Mutating an antibody Fv against an LprI family lysozyme inhibitor

The surface covered by this antibody Fv is a helical face of a lysozyme inhibitor LprI family protein from Burkholderiaceae. Aspartates and glutamates lie along it, interspersed with alanines and larger aliphatic side chains. All structures and binding effects described here come from computation and would have to be checked by experiment.

Target sequence: MDLYKQCRDKTTTAQQRTCFPAAVQQSEIELAAAEQDTRADLEELEAVSQGSRALRPVQAFDEAARAFRAFREAERQRVLTSYGSGNGGGLAAAETVIRMNLERADALAEEASTR

Starting design: VH: QVQLVQSGAEVKKPGSSVKVSCKASGGILIADAIGWVRQAPGQGLEWVGSVKPILEKLNYARKFQGRVTITADKSSNIAYMELTSLRFEDTAVYYCARYNVRRRRARRRGGRREPTVWGQGTTVTVSS VL: QSALTQPPSASGSPGQSVTISCTGTYNDIKEMDSVSWYQQHAGKVPKLMIFEVSNRASGVPDRFSGSKSGNTASLTVSGLQAEDEADYYCSSIDFKNHRLVFGGGTKLTVL

The predicted pose of the binder on its target:
Amino acid sequence: MDLYKQCRDKTTTAQQRTCFPAAVQQSEIELAAAEQDTRADLEELEAVSQGSRALRPVQAFDEAARAFRAFREAERQRVLTSYGSGNGGGLAAAETVIRMNLERADALAEEASTR
Amino acid sequence: QVQLVQSGAEVKKPGSSVKVSCKASGGILIADAIGWVRQAPGQGLEWVGSVKPILEKLNYARKFQGRVTITADKSSNIAYMELTSLRFEDTAVYYCARYNVRRRRARRRGGRREPTVWGQGTTVTVSS
Amino acid sequence: QSALTQPPSASGSPGQSVTISCTGTYNDIKEMDSVSWYQQHAGKVPKLMIFEVSNRASGVPDRFSGSKSGNTASLTVSGLQAEDEADYYCSSIDFKNHRLVFGGGTKLTVL
Repeated sequence: MDLYKQCRDKTTTAQQRTCFPAAVQQSEIELAAAEQDTRADLEELEAVSQGSRALRPVQAFDEAARAFRAFREAERQRVLTSYGSGNGGGLAAAETVIRMNLERADALAEEASTR
Repeated sequence: QVQLVQSGAEVKKPGSSVKVSCKASGGILIADAIGWVRQAPGQGLEWVGSVKPILEKLNYARKFQGRVTITADKSSNIAYMELTSLRFEDTAVYYCARYNVRRRRARRRGGRREPTVWGQGTTVTVSS
Repeated sequence: QSALTQPPSASGSPGQSVTISCTGTYNDIKEMDSVSWYQQHAGKVPKLMIFEVSNRASGVPDRFSGSKSGNTASLTVSGLQAEDEADYYCSSIDFKNHRLVFGGGTKLTVL
């Protein structure tokens, strides 16, 4: 399904403007939920294993989360500016952020399923 | 609230194919799966397969692998299920459903899942 | 082998309580945290009664309740009425395979 097609099918400009940001925001909520669950798993790992705690998996996760956000913003800008002064850059950049968020959230959730 | 509207009833001959559509409206379907479930007359509910539309992740029940194709139309917010080489036992009501597939570790304030949403069903009759 | 096991039938007299069990056997659904219950009258489409173990769907009377213990979820129908005679299906989510899983159904008879 095409989430941006759903937004483009709204009949007013105001509805369209609120739909596209809402889709991005929802993808960020999905990412945050997956991150919170993964982080909690790692906190438990540190609580039950002193050897694991010494490796600092929660700190490593937080560093990876920050790096992901930095890369996501850089990629958003790369996509946005690749359209130059033409149409569609804002929509393409939003689609990129949504896909990156959902791919990351799925990857984190899949790790949880194997434990 | 997301609503799912399915295509109309179909009568098909053995050996042919059917393609059922499921149009989502009302909400934004970001992370959920769209799945297909069937019920033959007098029988229970049977999952056929699913797609996560944005990332196009597909899963099929082993029983249907090789005969079923689930797709999502990126331009129209419609998912499809196509079942080929139809047999008499494929006579059933076919439902689409939207459901969350993210495992939750712990409950969060405001973190309760929304219930599975179902389409109205599409009757497929395989008859000579 | 079914991933969710239900008894094939259950019965009770009007006014009594009946409990229908649903037991998960897969690692991916054993926790039973996502169990839903559906009611289906003969010739009708299934109706959602309970979701996420214990939450009643809109319009479902208080006499329907859900719970779980270990890998077994339960639907309890109290104050049994003739209209409760139906098939009842449990369902869970196999998160690894993105699959809706169903029990085989329980025919509830009101005596």

The prefixes H: and L: mark the binder's heavy and light chains, and target residues have no prefix. Numbering runs sequentially along each chain. Each variant is made from the best design so far and compared with it.

The first variant is H:L29Q, in CDR-H1, where H:Leu29 only grazes the target's Met1 and Leu3. The mutation is predicted to destabilize the complex, and the model gives no reliable pose. Such faint contacts explain little, though the leucine may help shape its own loop.

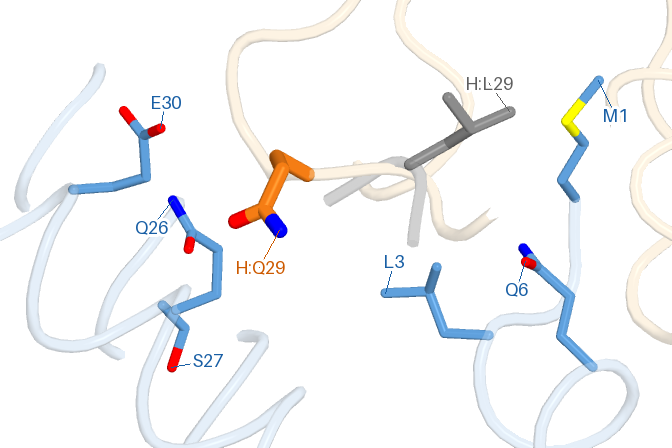
H:L29Q overlaid on the earlier pose, with the old side chain gray, the new one orange and target residues, including Met1 and Leu3, blue. Throughout, dashed lines are the polar contacts of just the one model drawn; a bond that most other predictions lack is treated as absent in the text.

H:R102E reverses a charge in CDR-H3, where H:Arg102 forms a salt bridge with Glu30 and rests against Ala109. The result is a predicted loss. The binder cannot be placed with confidence, but a carboxylate here would give up the salt bridge and probably repel Glu30.

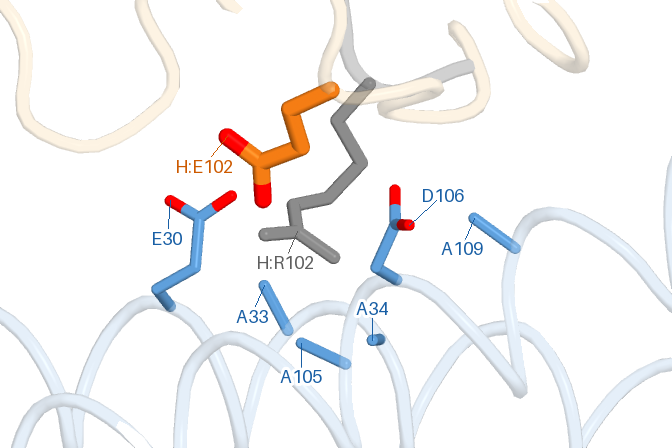
H:R102E with target residues Glu30, Asp106 and Ala109.

H:L29T puts a small, branched, polar residue in place of the leucine that brushes Met1 and Leu3. This variant is predicted to bind more weakly, and its pose is uncertain. Threonine and glutamine differ in shape but are both more polar than leucine, which suggests that the loop needs a hydrophobic residue here.

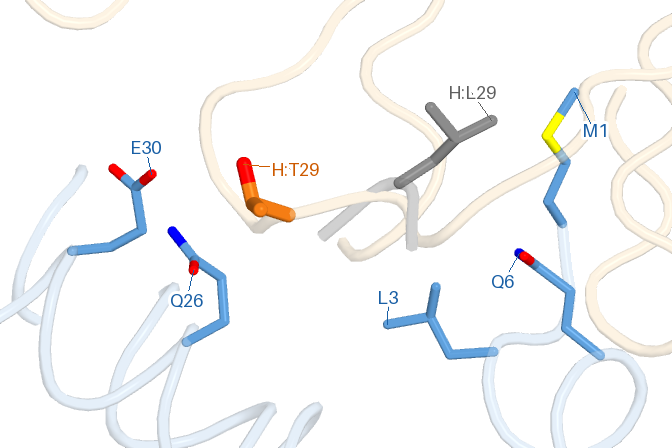
H:L29T overlaid on the earlier pose, near Met1, Leu3 and Gln6.

The next variant is H:I28T + H:L58P + H:T116V. In CDR-H1, H:Ile28 lies against Leu3, while H:Leu58 in CDR-H2 and H:Thr116 in CDR-H3 make no lasting target contact. A large loss is predicted, with no dependable pose. Reduced packing on Leu3 or backbone strain from proline could contribute, but the effects cannot be separated.

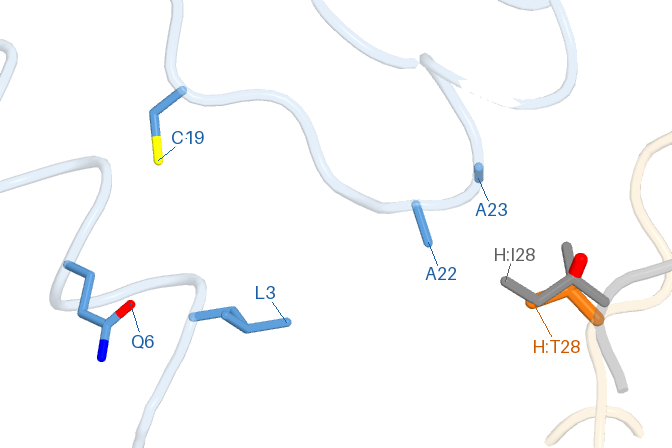
H:I28T with target residues Leu3, Ala22 and Ala23.

H:L29P + H:K52T + H:I54G changes the leucine near Met1 and Leu3 along with two CDR-H2 residues. H:Lys52 pairs with Asp106, and H:Ile54 packs against Leu102 and has a backbone hydrogen bond with Arg99. The combination is expected to hurt greatly, and no clear pose emerges. It removes a charge and hydrophobic surface while altering backbone freedom in both loops, any of which might be costly.

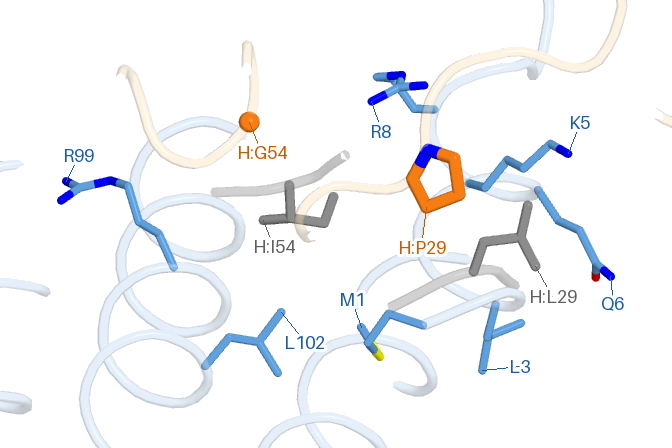
H:I54G and H:L29P with target residues Met1, Leu3, Arg99 and Leu102.

H:P115R replaces a proline near the end of CDR-H3 that has no persistent contact with the target. It brings a predicted gain, and the variant becomes the best design so far. The arginine finds no stable partner either. Elsewhere, H:Arg102 gains packing against Ala105, and H:Lys57 loses its salt bridge to Glu110. Removing proline may let the loop settle differently, and extra positive charge may suit the acidic surface.

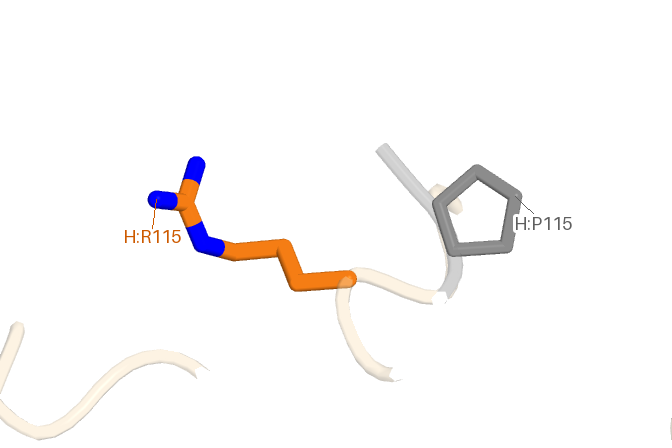
H:P115R, with no target residue near enough to draw.

H:R102K exchanges one basic residue for another. At this stage H:Arg102 bridges Glu30 and Asp106 and lies against Ala105 and Ala109. The mutation is predicted to destabilize the complex. Lysine only skims Asp37 and Ala109, and the binder shifts, losing backbone hydrogen bonds with Arg99 and Asp37 while picking up contacts with Glu110 and Thr114. Charge alone seems insufficient: arginine's longer reach and broad guanidinium group probably let it span Glu30 and Asp106.

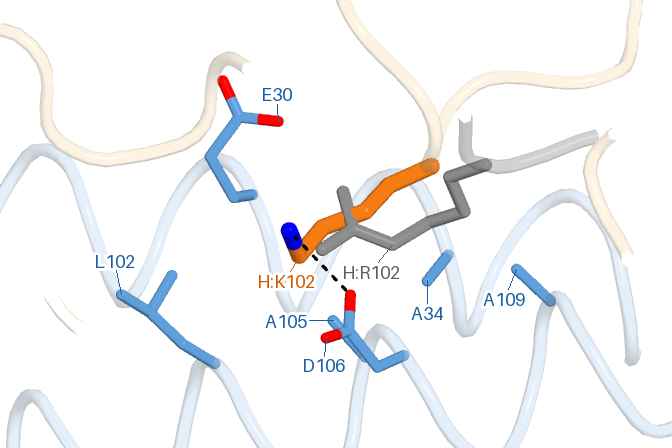
H:R102K with target residues Glu30, Ala105, Asp106 and Ala109.

H:A31F + H:I54L + H:R103H alters every heavy-chain CDR. H:Ala31 touches Glu30, H:Ile54 engages Arg99 and Leu102, and H:Arg103 rests on Ser113. The variant is predicted to bind far more weakly, and its placement is unresolved. The phenyl ring may be too bulky, although the reshaped side chain at H:54 or the lost charge at H:103 could matter as much.

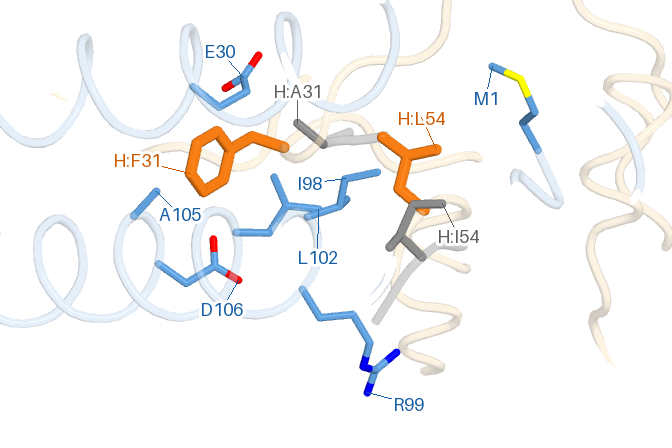
H:A31F and H:I54L overlaid on the earlier pose, near Glu30, Arg99 and Leu102.

In H:L58P + H:R113K + H:R115P, none of the replaced residues is in regular contact with the target. The outcome is a predicted loss. The new residues also stay clear of it, so contacts offer no explanation. H:R115P undoes the earlier favorable mutation and is a plausible contributor, though it is not tested alone here.

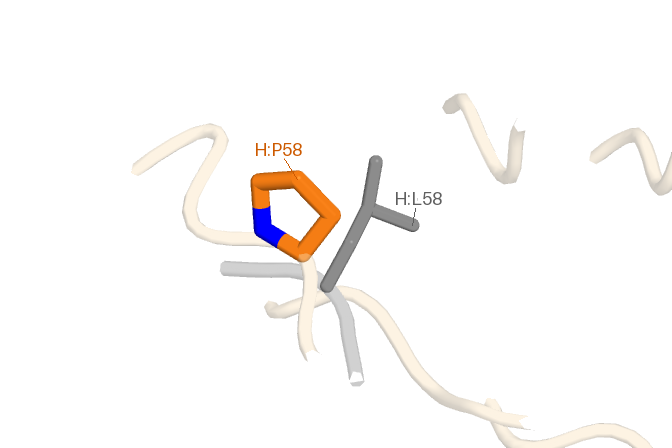
H:L58P, with no target residue in drawing range.

H:R105Q neutralizes a CDR-H3 arginine that forms salt bridges with Asp41 and Glu44, lies across Asp37 and Ala40, and has a backbone hydrogen bond with Asp37. This mutation is expected to hurt. No trustworthy pose is available, but the shorter, uncharged glutamine presumably cannot replace the ion pairs along this acidic helix.

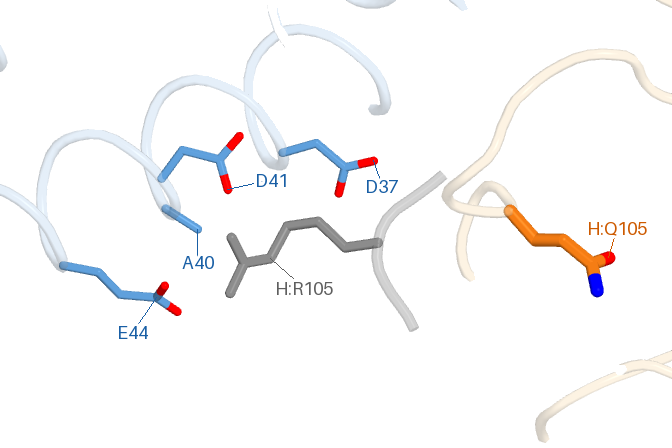
H:R105Q overlaid on the earlier pose, beside Asp37, Ala40, Asp41 and Glu44.

H:A31R + H:L58P + L:K30R involves both chains. H:Ala31 sits against Glu30, H:Leu58 has no settled target partner, and L:Lys30 in CDR-L1 lightly touches the target's Ala112, Ser113 and Arg115. The predicted loss is large, and the pose is undefined. Arginine may be too long for H:31 despite the nearby acids. H:L58P is also suspect, since it has now appeared in three unfavorable variants, though never alone.

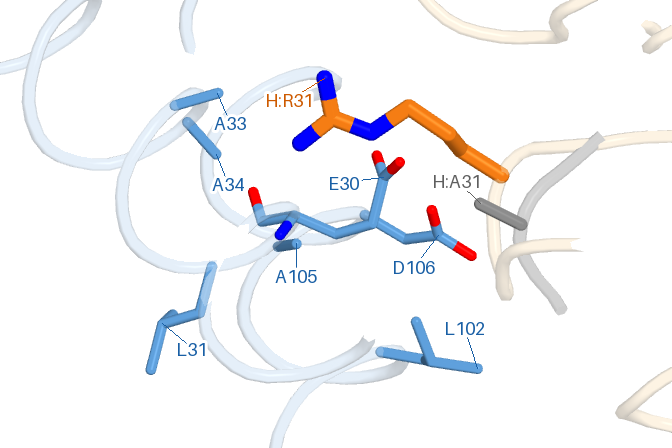
H:A31R overlaid on the earlier pose, near Glu30, Leu102 and Asp106.

H:R104K + H:R105Y changes neighboring CDR-H3 arginines. H:Arg104 pairs with Glu30, and H:Arg105 with Asp41 and Glu44. Weaker binding is predicted, without a reliable arrangement of the partners. Tyrosine, like glutamine, removes the positive charge from H:105, which is a likely cost, but the lysine may share responsibility.

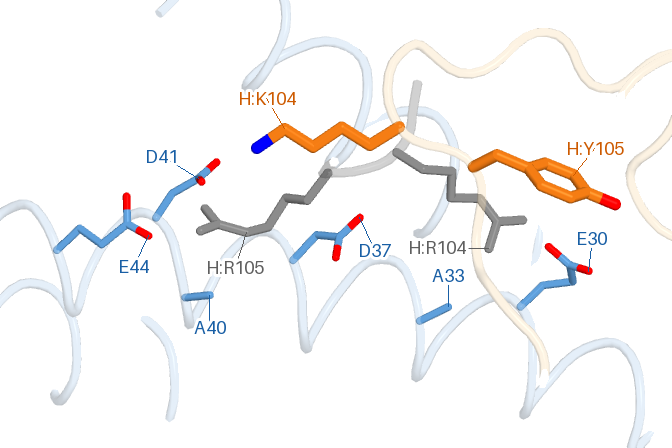
H:R105Y and H:R104K overlaid on the earlier pose, with Glu30, Asp37, Asp41 and Glu44.

H:I30L moves a branch point in a CDR-H1 side chain that packs against Gln26, Ser27 and Leu102. The mutation is predicted to stabilize the complex and is carried forward. Leucine keeps the same partners, while H:Arg104 gains packing and a salt bridge with Asp37. A different fit in CDR-H1 may thus improve the seating of CDR-H3.

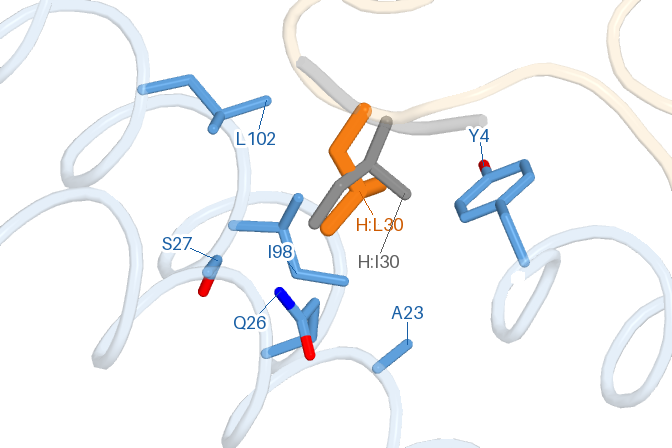
H:I30L with target residues Gln26, Ser27 and Leu102.

H:V101P introduces proline at a CDR-H3 position with no consistent target contact. It gives a predicted loss. The proline does not engage the target either, but the binder moves, and Asp37 loses its salt bridge with H:Arg104 and its backbone hydrogen bond with H:Arg105. In this sequence background, the constrained backbone may present those arginines less well.

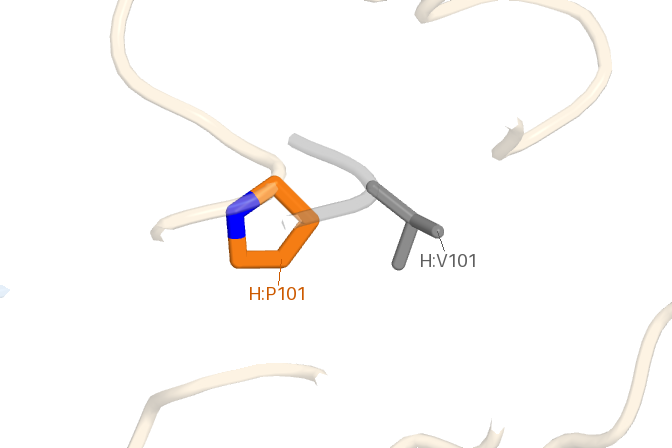
H:V101P, with no target residue close enough to show.

H:I28T + H:K52R + H:V101P combines that proline with mutations in the other heavy-chain loops. H:Ile28 by now has no stable target contact, nor does H:Val101, while H:Lys52 pairs with Asp106. The variant is predicted to bind more tightly and becomes the best design so far. In a shifted pose, H:Thr28 meets Ala22, Ala23 and Gln26, and H:Arg52 retains the bridge to Asp106. H:Leu30 leaves Gln26 and Ser27 for Phe20, and H:Ala31 reaches Gln26. There are possible costs, as H:Asp32 approaches the like-charged Glu30 and H:Ile54 loses its hydrogen bond with Arg99. No single mutation can take the credit. Both H:I28T and H:V101P occurred in earlier losses, so their effects may depend on the surrounding sequence and pose.

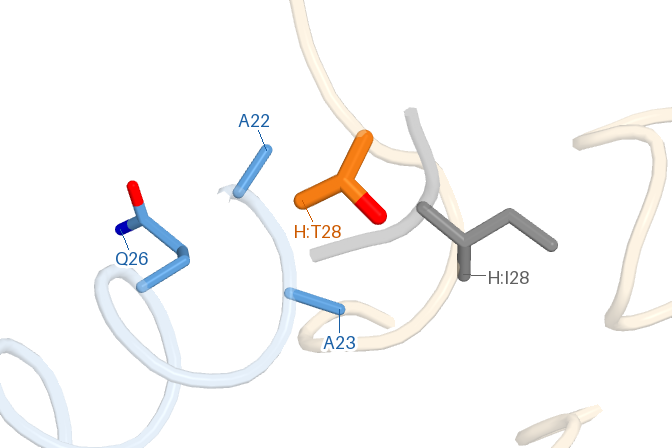
H:I28T beside Ala22, Ala23 and Gln26, with the old binder overlaid on the new pose.

H:A31I + L:H98Q enlarges the alanine now touching Gln26 and replaces a CDR-L3 histidine that has no lasting target contact. The pair is expected to help, and both mutations are kept. H:Ile31 spreads over Ala23, Gln26, Ser27 and Glu30, while L:Gln98 finds no steady partner. H:Thr28 gives up packing on Gln26, as H:Arg102 does on Glu30. The broader packing of isoleucine is a plausible explanation, though it is not isolated. Phenylalanine and arginine were tried at H:31 with other mutations and before the pose shifted, so they are not direct comparisons.

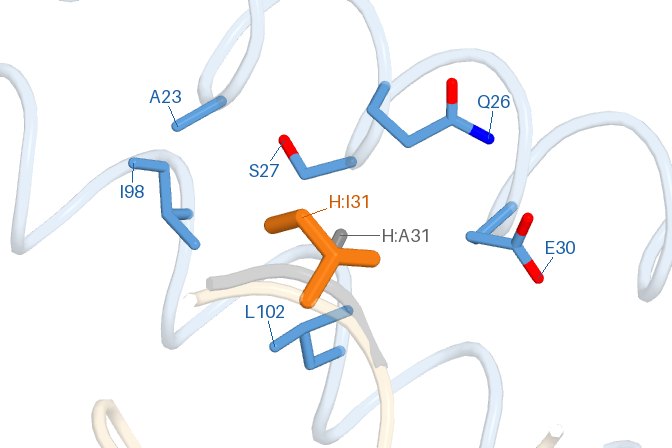
H:A31I with target residues Ala23, Gln26, Ser27 and Glu30.

H:R104H + H:R107F replaces two CDR-H3 arginines with rings. H:Arg104 lies on Ala33 and forms a salt bridge with Asp37, whereas H:Arg107 has no regular target partner. The variant is predicted to bind more weakly. Neither new residue holds a contact, and the pose shifts. H:Arg105 loses Ala40 and Glu44, although H:Lys57 gains a bridge to Asp106. Reduced positive charge probably loosens the loop's hold on the acidic helix.

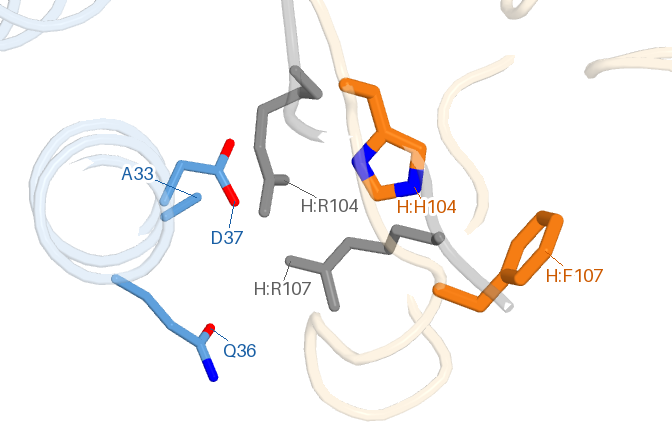
H:R104H and H:R107F with target residues Ala33, Gln36 and Asp37.

The best design overall carries H:I28T + H:I30L + H:A31I + H:K52R + H:V101P + H:P115R + L:H98Q. It shows a large predicted gain over the start, and its interface is modelled with confidence.

Final design: VH: QVQLVQSGAEVKKPGSSVKVSCKASGGTLLIDAIGWVRQAPGQGLEWVGSVRPILEKLNYARKFQGRVTITADKSSNIAYMELTSLRFEDTAVYYCARYNPRRRRARRRGGRRERTVWGQGTTVTVSS VL: QSALTQPPSASGSPGQSVTISCTGTYNDIKEMDSVSWYQQHAGKVPKLMIFEVSNRASGVPDRFSGSKSGNTASLTVSGLQAEDEADYYCSSIDFKNQRLVFGGGTKLTVL

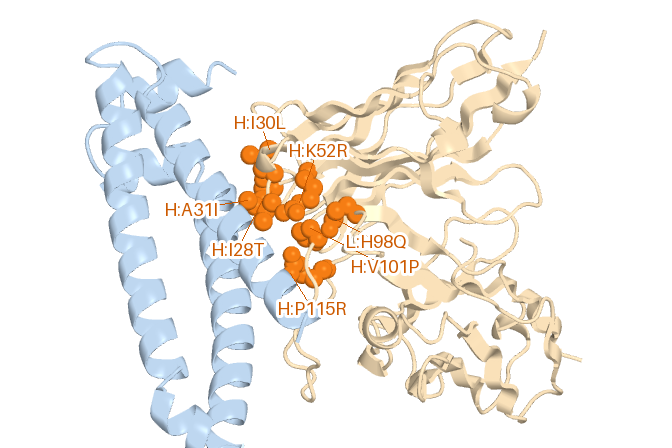
The final complex, with the target pale blue, the binder pale orange and side chains that differ from the start as orange spheres.

Against this target, the predictions favor arginines placed to meet the acidic helices. In the final model, H:Arg102 spans Glu30 and Asp106, H:Arg104 pairs with Asp37, and H:Arg105 reaches Asp41 and Glu44. H:Arg115 now bridges to Glu30, and H:52 meets Asp106 with arginine, as it did earlier with lysine.

Beside these charges, the predictions favor medium-sized aliphatic side chains. H:Leu30 and H:Ile31 cover the helix from Ala23 to Glu30, while H:Ile54 and H:Leu55 cover the stretch from Glu95 to Glu103, where framework residue H:Lys74 adds a salt bridge to Glu95. H:Asp32 near Glu30 and H:Glu56 near Glu95 remain possible sources of repulsion, and neither has been mutated.

The predictions argue against removing the interface arginines, even for lysine at H:102, and against polar residues at H:29. Phenylalanine or arginine at H:31, replacements at H:54 and proline at H:58 also warrant caution, though the evidence comes only from combined mutations. Positions with little direct contact still appear to matter, and are best judged together with the loops they support.